# Nanobody substitutions against a Pedomonas phage head closure protein

Target, phage head closure protein from Pedomonas: MTGAEFLGRMRERVTFEAFTGLDDGLGGVTRGWRRVANGWAAIEMVAVKEETVAQQHARAIRYRLVARKPPGLNPGWRVRWRNRLLGITALADVDGRPELVLLQAREETVS

Starting nanobody (VHH): EVQLVESGGGLVQAGGSLRLSCVASGIIDSDRRMAWYRQPPGNERDWVATIAGGNTHYADSVKGRFTVSRDNAKNTLYLQMNSLEPEDTATYYCWDARGEIWGQGTLVTVSS

The two are predicted to dock like this:
């Protein structure tokens, strides 16, 4: 991704979510995934690597995101973008920009 | 339906070790995000560790003491817990991103 491409592309609205909750005494939790930060990101779809697992082809769209690093960000969080849920699979620094984070993420399907 | 079954909890003295297991139904995708959470008595359920593809990540409170791993052939997620402290007392839950499902939990009690 070129510098011009990044410069103009941190315009996608995202919500960072973390799971927190207490057992409600009924076998559930009183809270669940909670919005812990909002921000703007540059988002790029990454080519899907085909993988065969036990005769089943599982495909998940992968993404690379660049965003300002929210305080407390960890890989247990997820990213909500439009109507998609993106599970964080890796975190990396952005060279020369300590205020930014590079996220590798995978779309998570609830089925 | 995906189901998760945790095991390996119990009572252990401080400084001890336990290995938790979580057997998942269904086919393992090697990139699928799975995680361990724990809920101390009277407190919120907190993130402990995540495995996704070849990457592992840990909460600061357990880093260096706990190791998450996965055996894809057995469809099993593990949590090796070493140097246990009384503050590690909690019900430990397995989580799988497919279906956003939880196991029933396994209780770990660390006595001083």
């Amino acid at each position: 991704m070129t510098g011009a491409e990044f410069l103009g592309r941190m315009r996608e609205r995202v919500t960072f979510e973390a799971f927190t909750g207490l057992d409600d005494g009924l076998g559930g939790v009183t809270r669940g995934w909670r919005r812990v930060a909002n921000g703007w990101a540059a988002i790029e779809m990454v080519a899907v690597k085909e993988e065969t697992v036990a005769q089943q082809h599982a495909r998940a769209i992968r993404y690379r995101l660049v965003a300002r690093k929210p305080p407390g960000l960890n890989p247990g969080w997820r990213v909500r973008w439009r109507n998609r849920l993106l599970g964080i699979t890796a975190l990396a620094d952005v060279d020369g920009r300590p205020e930014l984070v590079l996220l590798q993420a995978r779309e998570e399907t609830v089925s | 339906e995906v189901q998760l079954v945790e095991s390996g909890g119990g009572l252990v003295q401080a400084g001890g070790s336990l290995r938790l297991s979580c057997v998942a139904s269904g086919i393992i995708d090697s990139d699928r995000r799975m995680a361990w959470y724990r809920q101390p008595p009277g407190n919120e359920r907190d993130w402990v560790a995540t495995i996704a593809g070849g990457n592992t990540h840990y909460a600061d409170s357990v880093k260096g003491r706990f190791t998450v791993s996965r055996d894809n052939a057995k469809n099993t997620l593990y949590l090796q817990m070493n140097s246990l402290e009384p503050e590690d007392t909690a019900t430990y839950y397995c989580w799988d991103a497919r279906g956003e499902i939880w196991g029933q939990g396994t209780l770990v009690t660390v006595s001083s």

The site comprised target strand residues, including F19, W33, G87, T89 and R106, and loops containing L22, P75 and E108. In the starting model, the binder's CDR1 lay near target E51, R62, R106 and E108, CDR2 near P75 and T89, and CDR3 near W33, R78 and V110. Framework residues covered target F19, L22 and N74 to G76. Numbering is sequential along each chain rather than by an antibody scheme, and all substitutions were in the binder.

None of these binders was made or assayed, and all structures and binding outcomes are predictions.

## 1. Candidate R33N/W95K

With R33N/W95K, predicted engagement of the target waned relative to the starting design. Binder R33 in CDR1 had rested against target G87 and formed a salt bridge with E108, while binder W95 in CDR3 lay against target W33. The variant could not be placed reliably. Losing either the charge pair or the aromatic contact may have been responsible, and the starting design remained the running best.

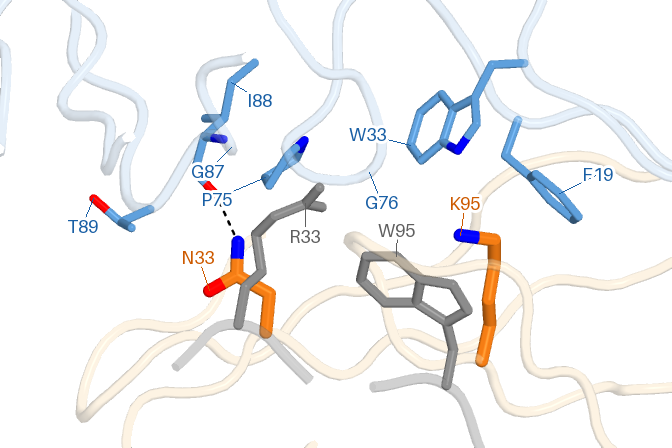
R33N/W95K near target F19, W33 and G87, with old side chains in gray, new ones in orange and target residues in blue. Throughout, dashed lines are the polar contacts of just the one model drawn; some don't hold up in repeat predictions, and the text doesn't count them.

## 2. Candidate A52W

Following A52W, the complex was predicted to be more stable. The CDR2 alanine had contacted only target T89, whereas tryptophan also covered G87, R106 and E108. Its broad ring probably suited the flat surface left by the glycine and the aliphatic parts of the neighboring side chains.

The binder also shifted. Its R33 gained hydrogen bonds to the backbone of target G76 and W77. Binder D31 replaced D29 as the salt-bridge partner of target R106, giving up its bridge to R62 and its backbone hydrogen bond to R106. This candidate became the running best.

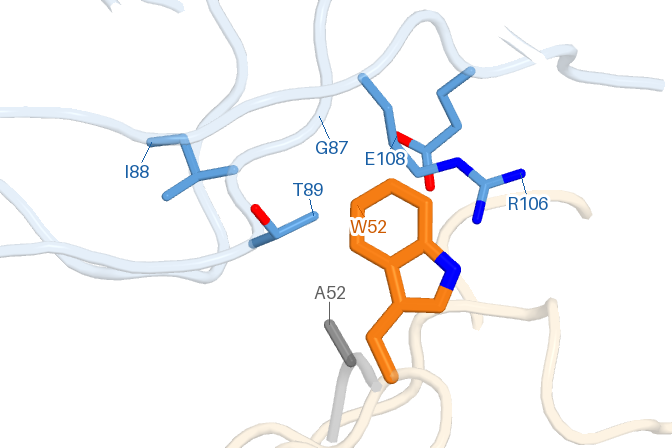
A52W beside target G87, T89, R106 and E108.

## 3. Candidate H57P

For H57P, predicted binding went up. The CDR2 histidine had contacted target P75, T89 and A90 and hydrogen-bonded to the T89 backbone; proline kept only the P75 contact. Binder N55 and R98 gained contacts with target T89 and T109, respectively, but R98 lost a backbone hydrogen bond to target S111, and binder E100 left target W33 and V110. These contacts did not explain the gain, although proline may have stiffened the end of CDR2. H57P was carried forward.

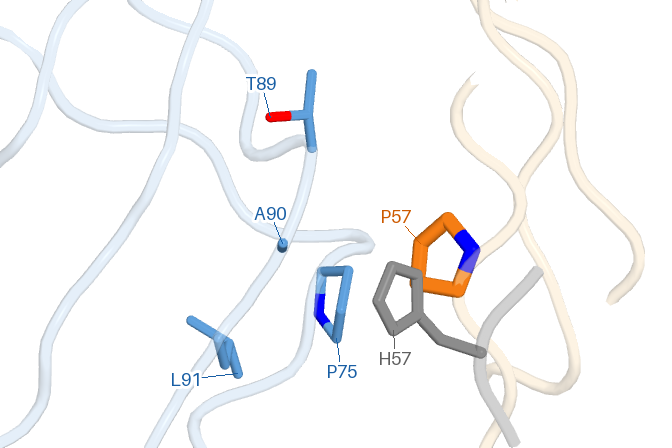
H57P beside target P75, T89 and A90.

## 4. Candidate R33K

The R33K variant had a lower predicted affinity than the running best. Arginine had hydrogen-bonded to the backbone of target P75, G76 and W77 while pairing with E108. Lysine bonded to the backbone of P75, W77 and I88 but lost the salt bridge, and binder W47 and R98 lost contact with target G76 and T109, respectively. A single amino group apparently could not serve both backbone and carboxylate as the wider guanidinium did. R33 was retained.

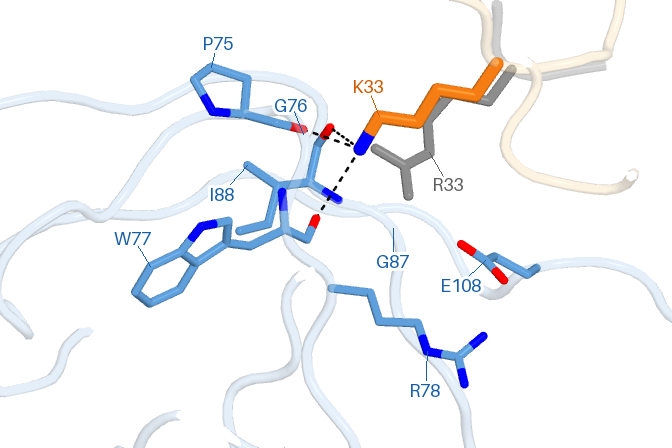
R33K near target P75, G76, W77, I88 and E108.

## 5. Candidate A97T/G99S

The binding prediction for A97T/G99S improved on the running best. In CDR3, A97 had only grazed target E108, and G99 had no consistent partner. T97 hydrogen-bonded to the backbone of target T109, and S99 brushed F19. Binder R32 gained a hydrogen bond to the target S111 backbone, while binder E100 gained a backbone hydrogen bond with target L22 and a salt bridge with target R31. Binder R98 left target T109, and E100 left F19.

The added polar contacts plausibly anchored the binder better, though neither substitution could be credited alone. Both were carried forward.

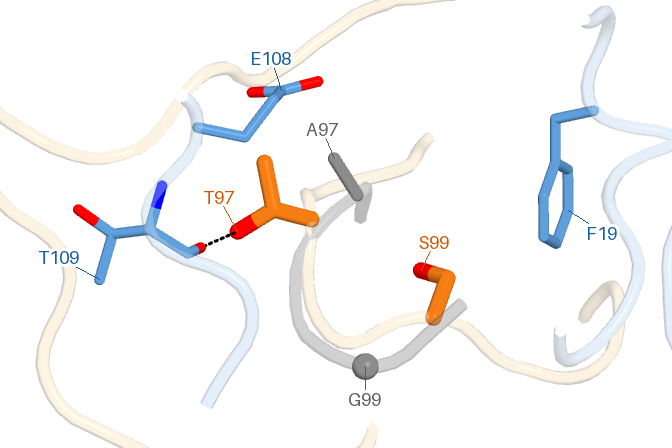
A97T/G99S near target F19, E108 and T109.

## 6. Candidate W52S

After W52S, the predicted affinity was far lower. Tryptophan had spanned target G87, T89 and R106 to E108, and with serine no dependable binding geometry emerged. A small hydroxyl side chain presumably could not cover that surface, and W52 was kept.

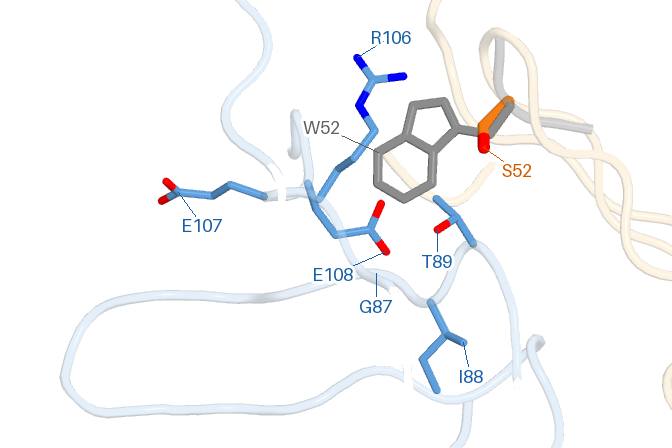
W52S laid onto the earlier design's pose, near target G87, T89 and R106 to E108.

## 7. Candidate S30Q/R32H

With S30Q/R32H in CDR1, modelled engagement persisted essentially unchanged. Q30, like serine, only skimmed target R106. H32 preserved arginine's hydrogen bond to the target S111 backbone and added contact with T109. The exchange appeared to conserve the existing interactions, and the running best stood.

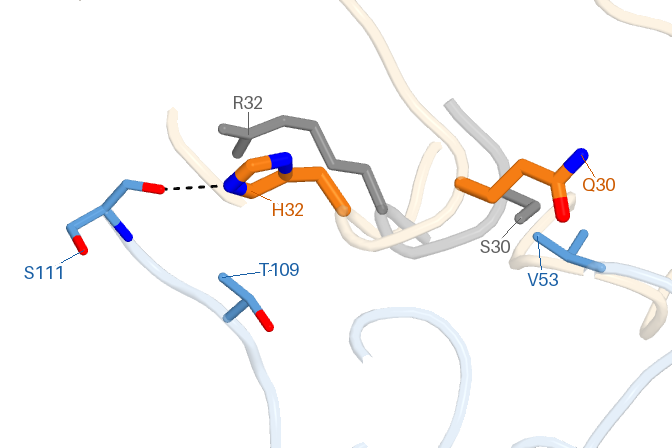
S30Q/R32H with target V53, T109 and S111.

## 8. Candidate W52R/N55S

Following W52R/N55S, the modelled complex was much less stable. Both original CDR2 residues had lain against target T89, with W52 extending over G87 and R106 to E108. The variant found no well-defined position. A flexible cation near target R106 was probably a poor replacement for the ring, but N55S may also have contributed. Neither was adopted.

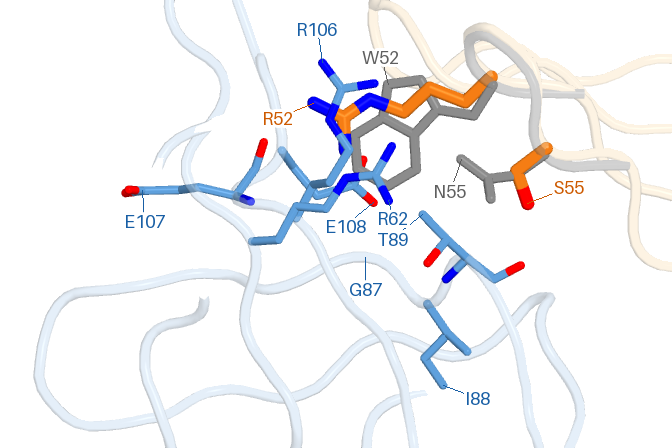
W52R/N55S laid onto the earlier design's pose, near target G87, T89 and R106.

## 9. Candidate D31G

For D31G, expected binding went down. This CDR1 aspartate had formed a salt bridge with target R106 while sitting near the like-charged target E51; glycine made no lasting contact. The bridge was apparently worth more than relief from the repulsion, though added loop flexibility could also have mattered. D31 was retained.

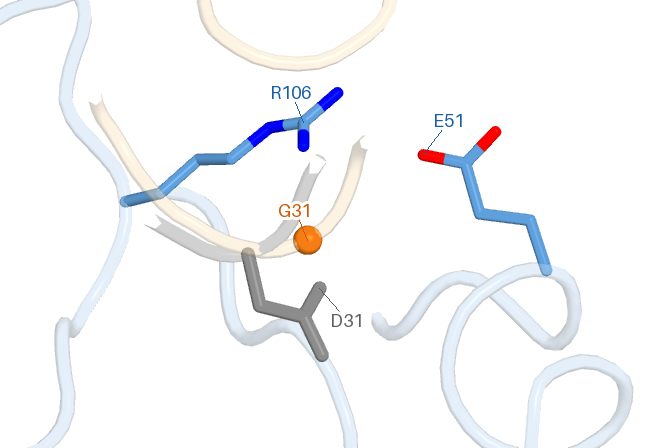
D31G near target E51 and R106.

## 10. Candidate R33K

R33K, now applied to the running best containing A97T/G99S, sharply decreased the predicted affinity. This time lysine kept the salt bridge to target E108 but lost the hydrogen bonds to the P75 and G76 backbone. Binder R32 also lost its bond to target S111. Together with candidate 4, this suggested that lysine could fill either of arginine's roles but not both at once. R33 again stayed.

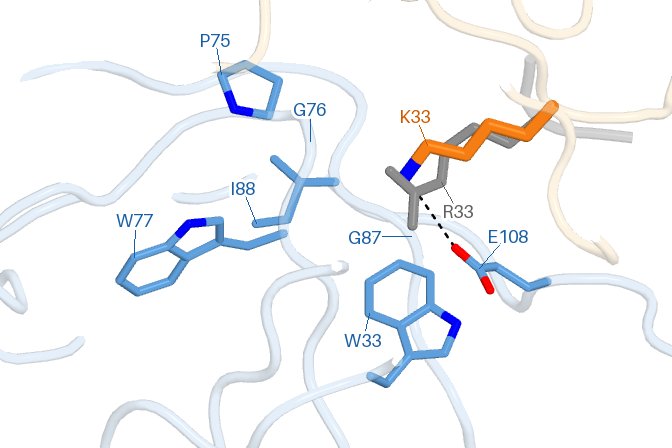
R33K near target P75, G76 and E108.

## 11. Candidate S30A/N55L

The binding prediction for S30A/N55L was greatly weakened relative to the running best. A30 lost serine's marginal contact with target R106, and L55 lay against target T89 as asparagine had. In CDR3, E100 lost its backbone bond to target L22 and its bridge to target R31, and I101 left L22. The small local changes did not explain so large a drop, and the pair was discarded.

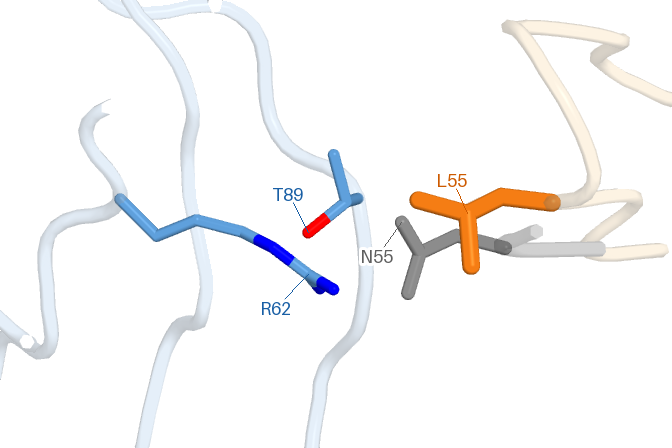
N55L near target R62 and T89.

## 12. Candidate I101W

After I101W, the computed affinity was about the same. The CDR3 isoleucine had contacted target L22, and tryptophan reached D23 as well. Extra bulk against this loop appeared tolerable but unrewarded, and I101 was kept.

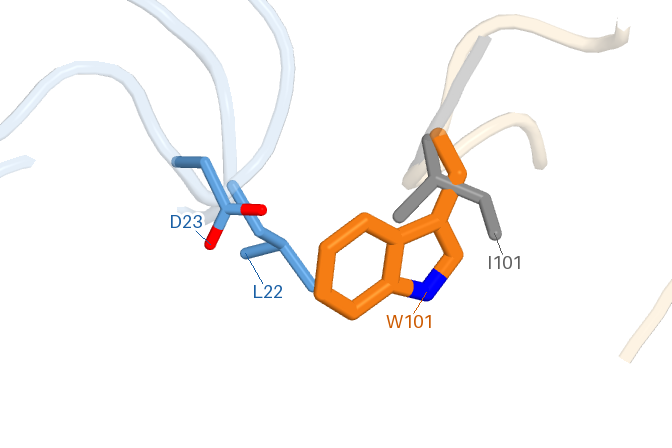
I101W beside target L22 and D23.

## 13. Candidate R32H

With R32H alone, predicted engagement held roughly steady. Histidine again kept the hydrogen bond to the target S111 backbone and contacted T109, suggesting that arginine's charge was not needed here. Binder W102 gained contact with target G21.

The E100 and I101 interactions lost in candidate 11 disappeared here too, so their loss alone was unlikely to explain that earlier drop. The running best was unchanged.

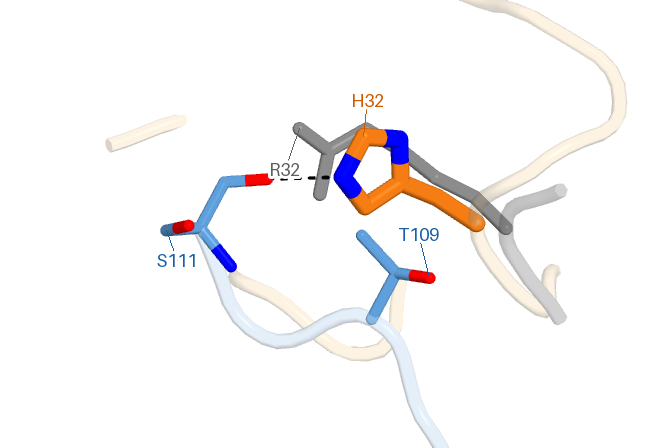
R32H beside target T109 and S111.

## 14. Candidate T50I/S99F

Following T50I/S99F, the complex was predicted to be far less stable. T50 in CDR2 and S99 in CDR3 had made only glancing contact with target P75 and F19, respectively. The variant yielded no trustworthy arrangement. Larger hydrophobic side chains may have crowded the interface or distorted a loop, but the two effects were not separated. Neither substitution was kept.

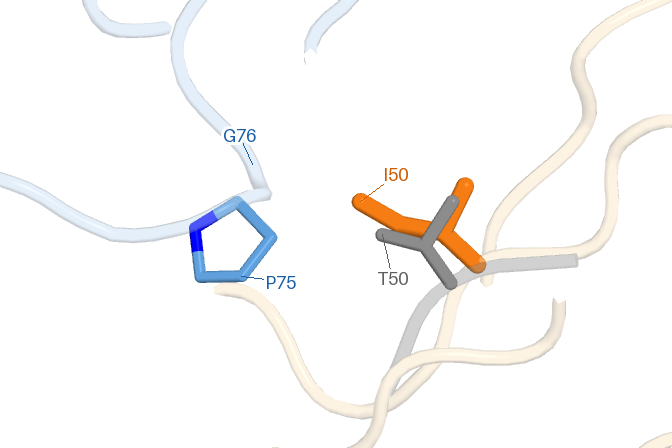
T50I near target P75 and G76.

## 15. Candidate W52Y/E100N

For W52Y/E100N, predicted binding fell steeply. W52 had covered the target surface around G87 and T89, and binder E100 had engaged target L22 and R31. No reliable complex was obtained. Tyrosine offered a smaller ring and asparagine no charge, so either could have been responsible. The running best was retained.

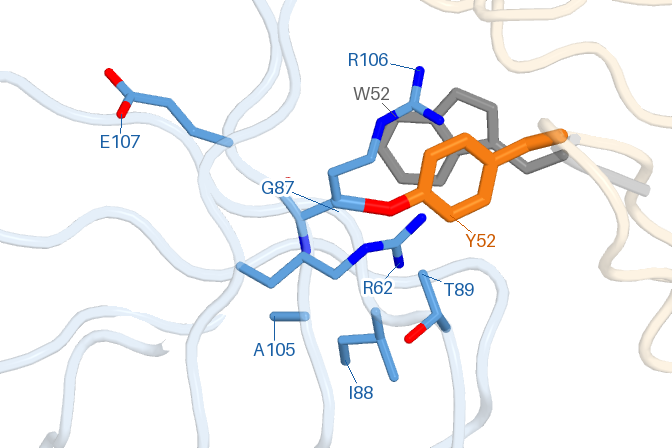
W52Y near target G87, T89, R106 and E107.

## 16. Candidate W52A

The W52A variant had a far lower predicted affinity than the running best. With a methyl group replacing the ring over target G87, T89 and R106 to E108, the binder could not be positioned with confidence. The starting design had formed an interface with A52, suggesting that the revised interface had come to depend on tryptophan. W52 stayed.

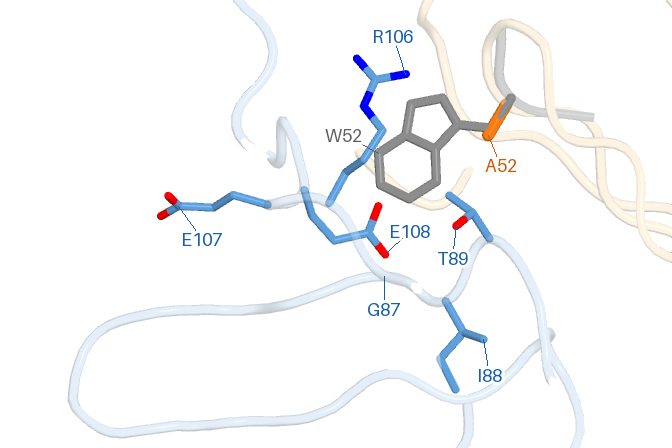
W52A laid onto the earlier design's pose, near target G87, T89 and R106 to E108.

## 17. Candidate G53E

The binding prediction for G53E was about level with the running best. The CDR2 glycine had scarcely reached target R106, whereas glutamate lay against it and formed salt bridges with target R62 and R106. Binder E100 lost its bridge to target R31. That loss, or the cost of desolvating a new charge, may have offset the gains. G53E was not adopted.

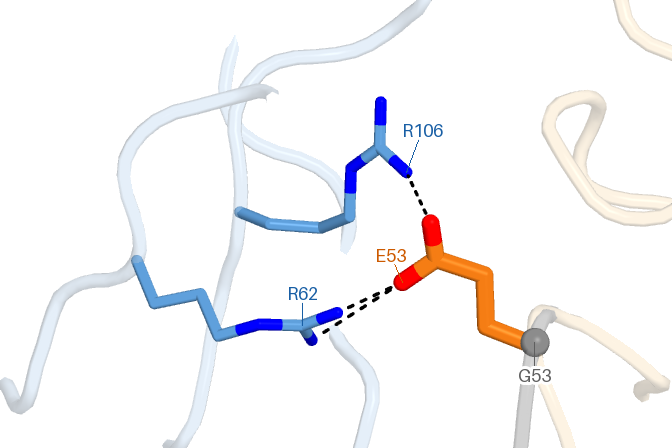
G53E beside target R62 and R106.

## 18. Candidate N55Q/E100S

After N55Q/E100S, the expected affinity was lower. Q55 kept the contact with target T89 and added a hydrogen bond to it. S100 merely brushed target F19, losing glutamate's contact and backbone bond with L22 and its bridge to target R31. These losses may have contributed, but similar ones were tolerated in candidate 13, and N55Q could not be excluded as a cause. The running best stood.

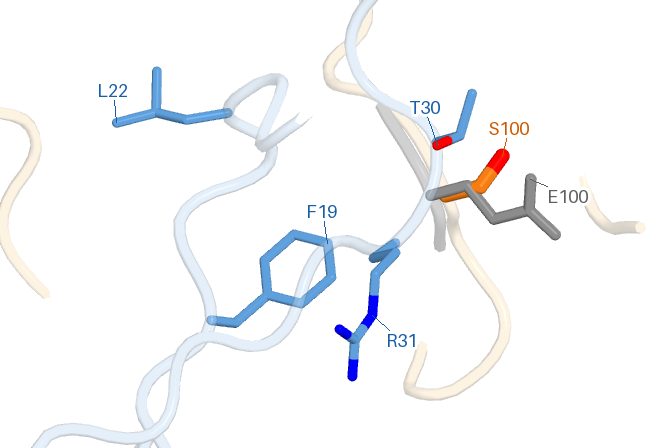
E100S near target F19, L22 and R31.

## Overall best design

The best design was candidate 5, carrying A52W/H57P/A97T/G99S. Its interface was modelled with confidence, and its predicted binding was far better than that of the starting nanobody.

Final sequence: EVQLVESGGGLVQAGGSLRLSCVASGIIDSDRRMAWYRQPPGNERDWVATIWGGNTPYADSVKGRFTVSRDNAKNTLYLQMNSLEPEDTATYYCWDTRSEIWGQGTLVTVSS

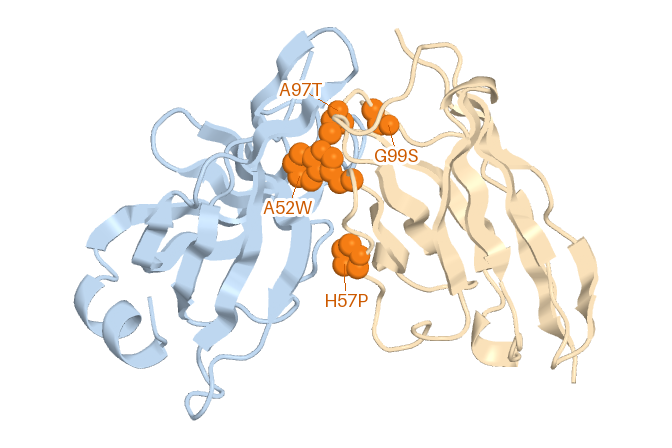
The whole final complex, with the target in pale blue, the binder in pale orange and side chains differing from the start as orange spheres.

## What the predictions favored

The predictions most clearly favored tryptophan at binder position 52, spread across target G87, T89 and R106 to E108. They also favored arginine at 33, linking the target P75 and G76 backbone to E108, and aspartate at 31, paired with target R106. Proline was preferred to histidine at 57, beside target P75, and T97/S99 was favored as a pair, with threonine bonding to the target T109 backbone.

Binder W47 against target N74 to G76, W95 against F19 and W33, W102 against F19, N55 against T89, and E100 against L22 and R31 completed the main interface, although none was varied alone.

The predictions argued against small residues at binder position 52, lysine at 33 and glycine at 31. Paired substitutions that altered N55, W95 or E100, or enlarged T50 and S99, were also disfavored, with individual blame unresolved. R32H, G53E and I101W were tolerated, but their added contacts brought no clear gain in predicted affinity.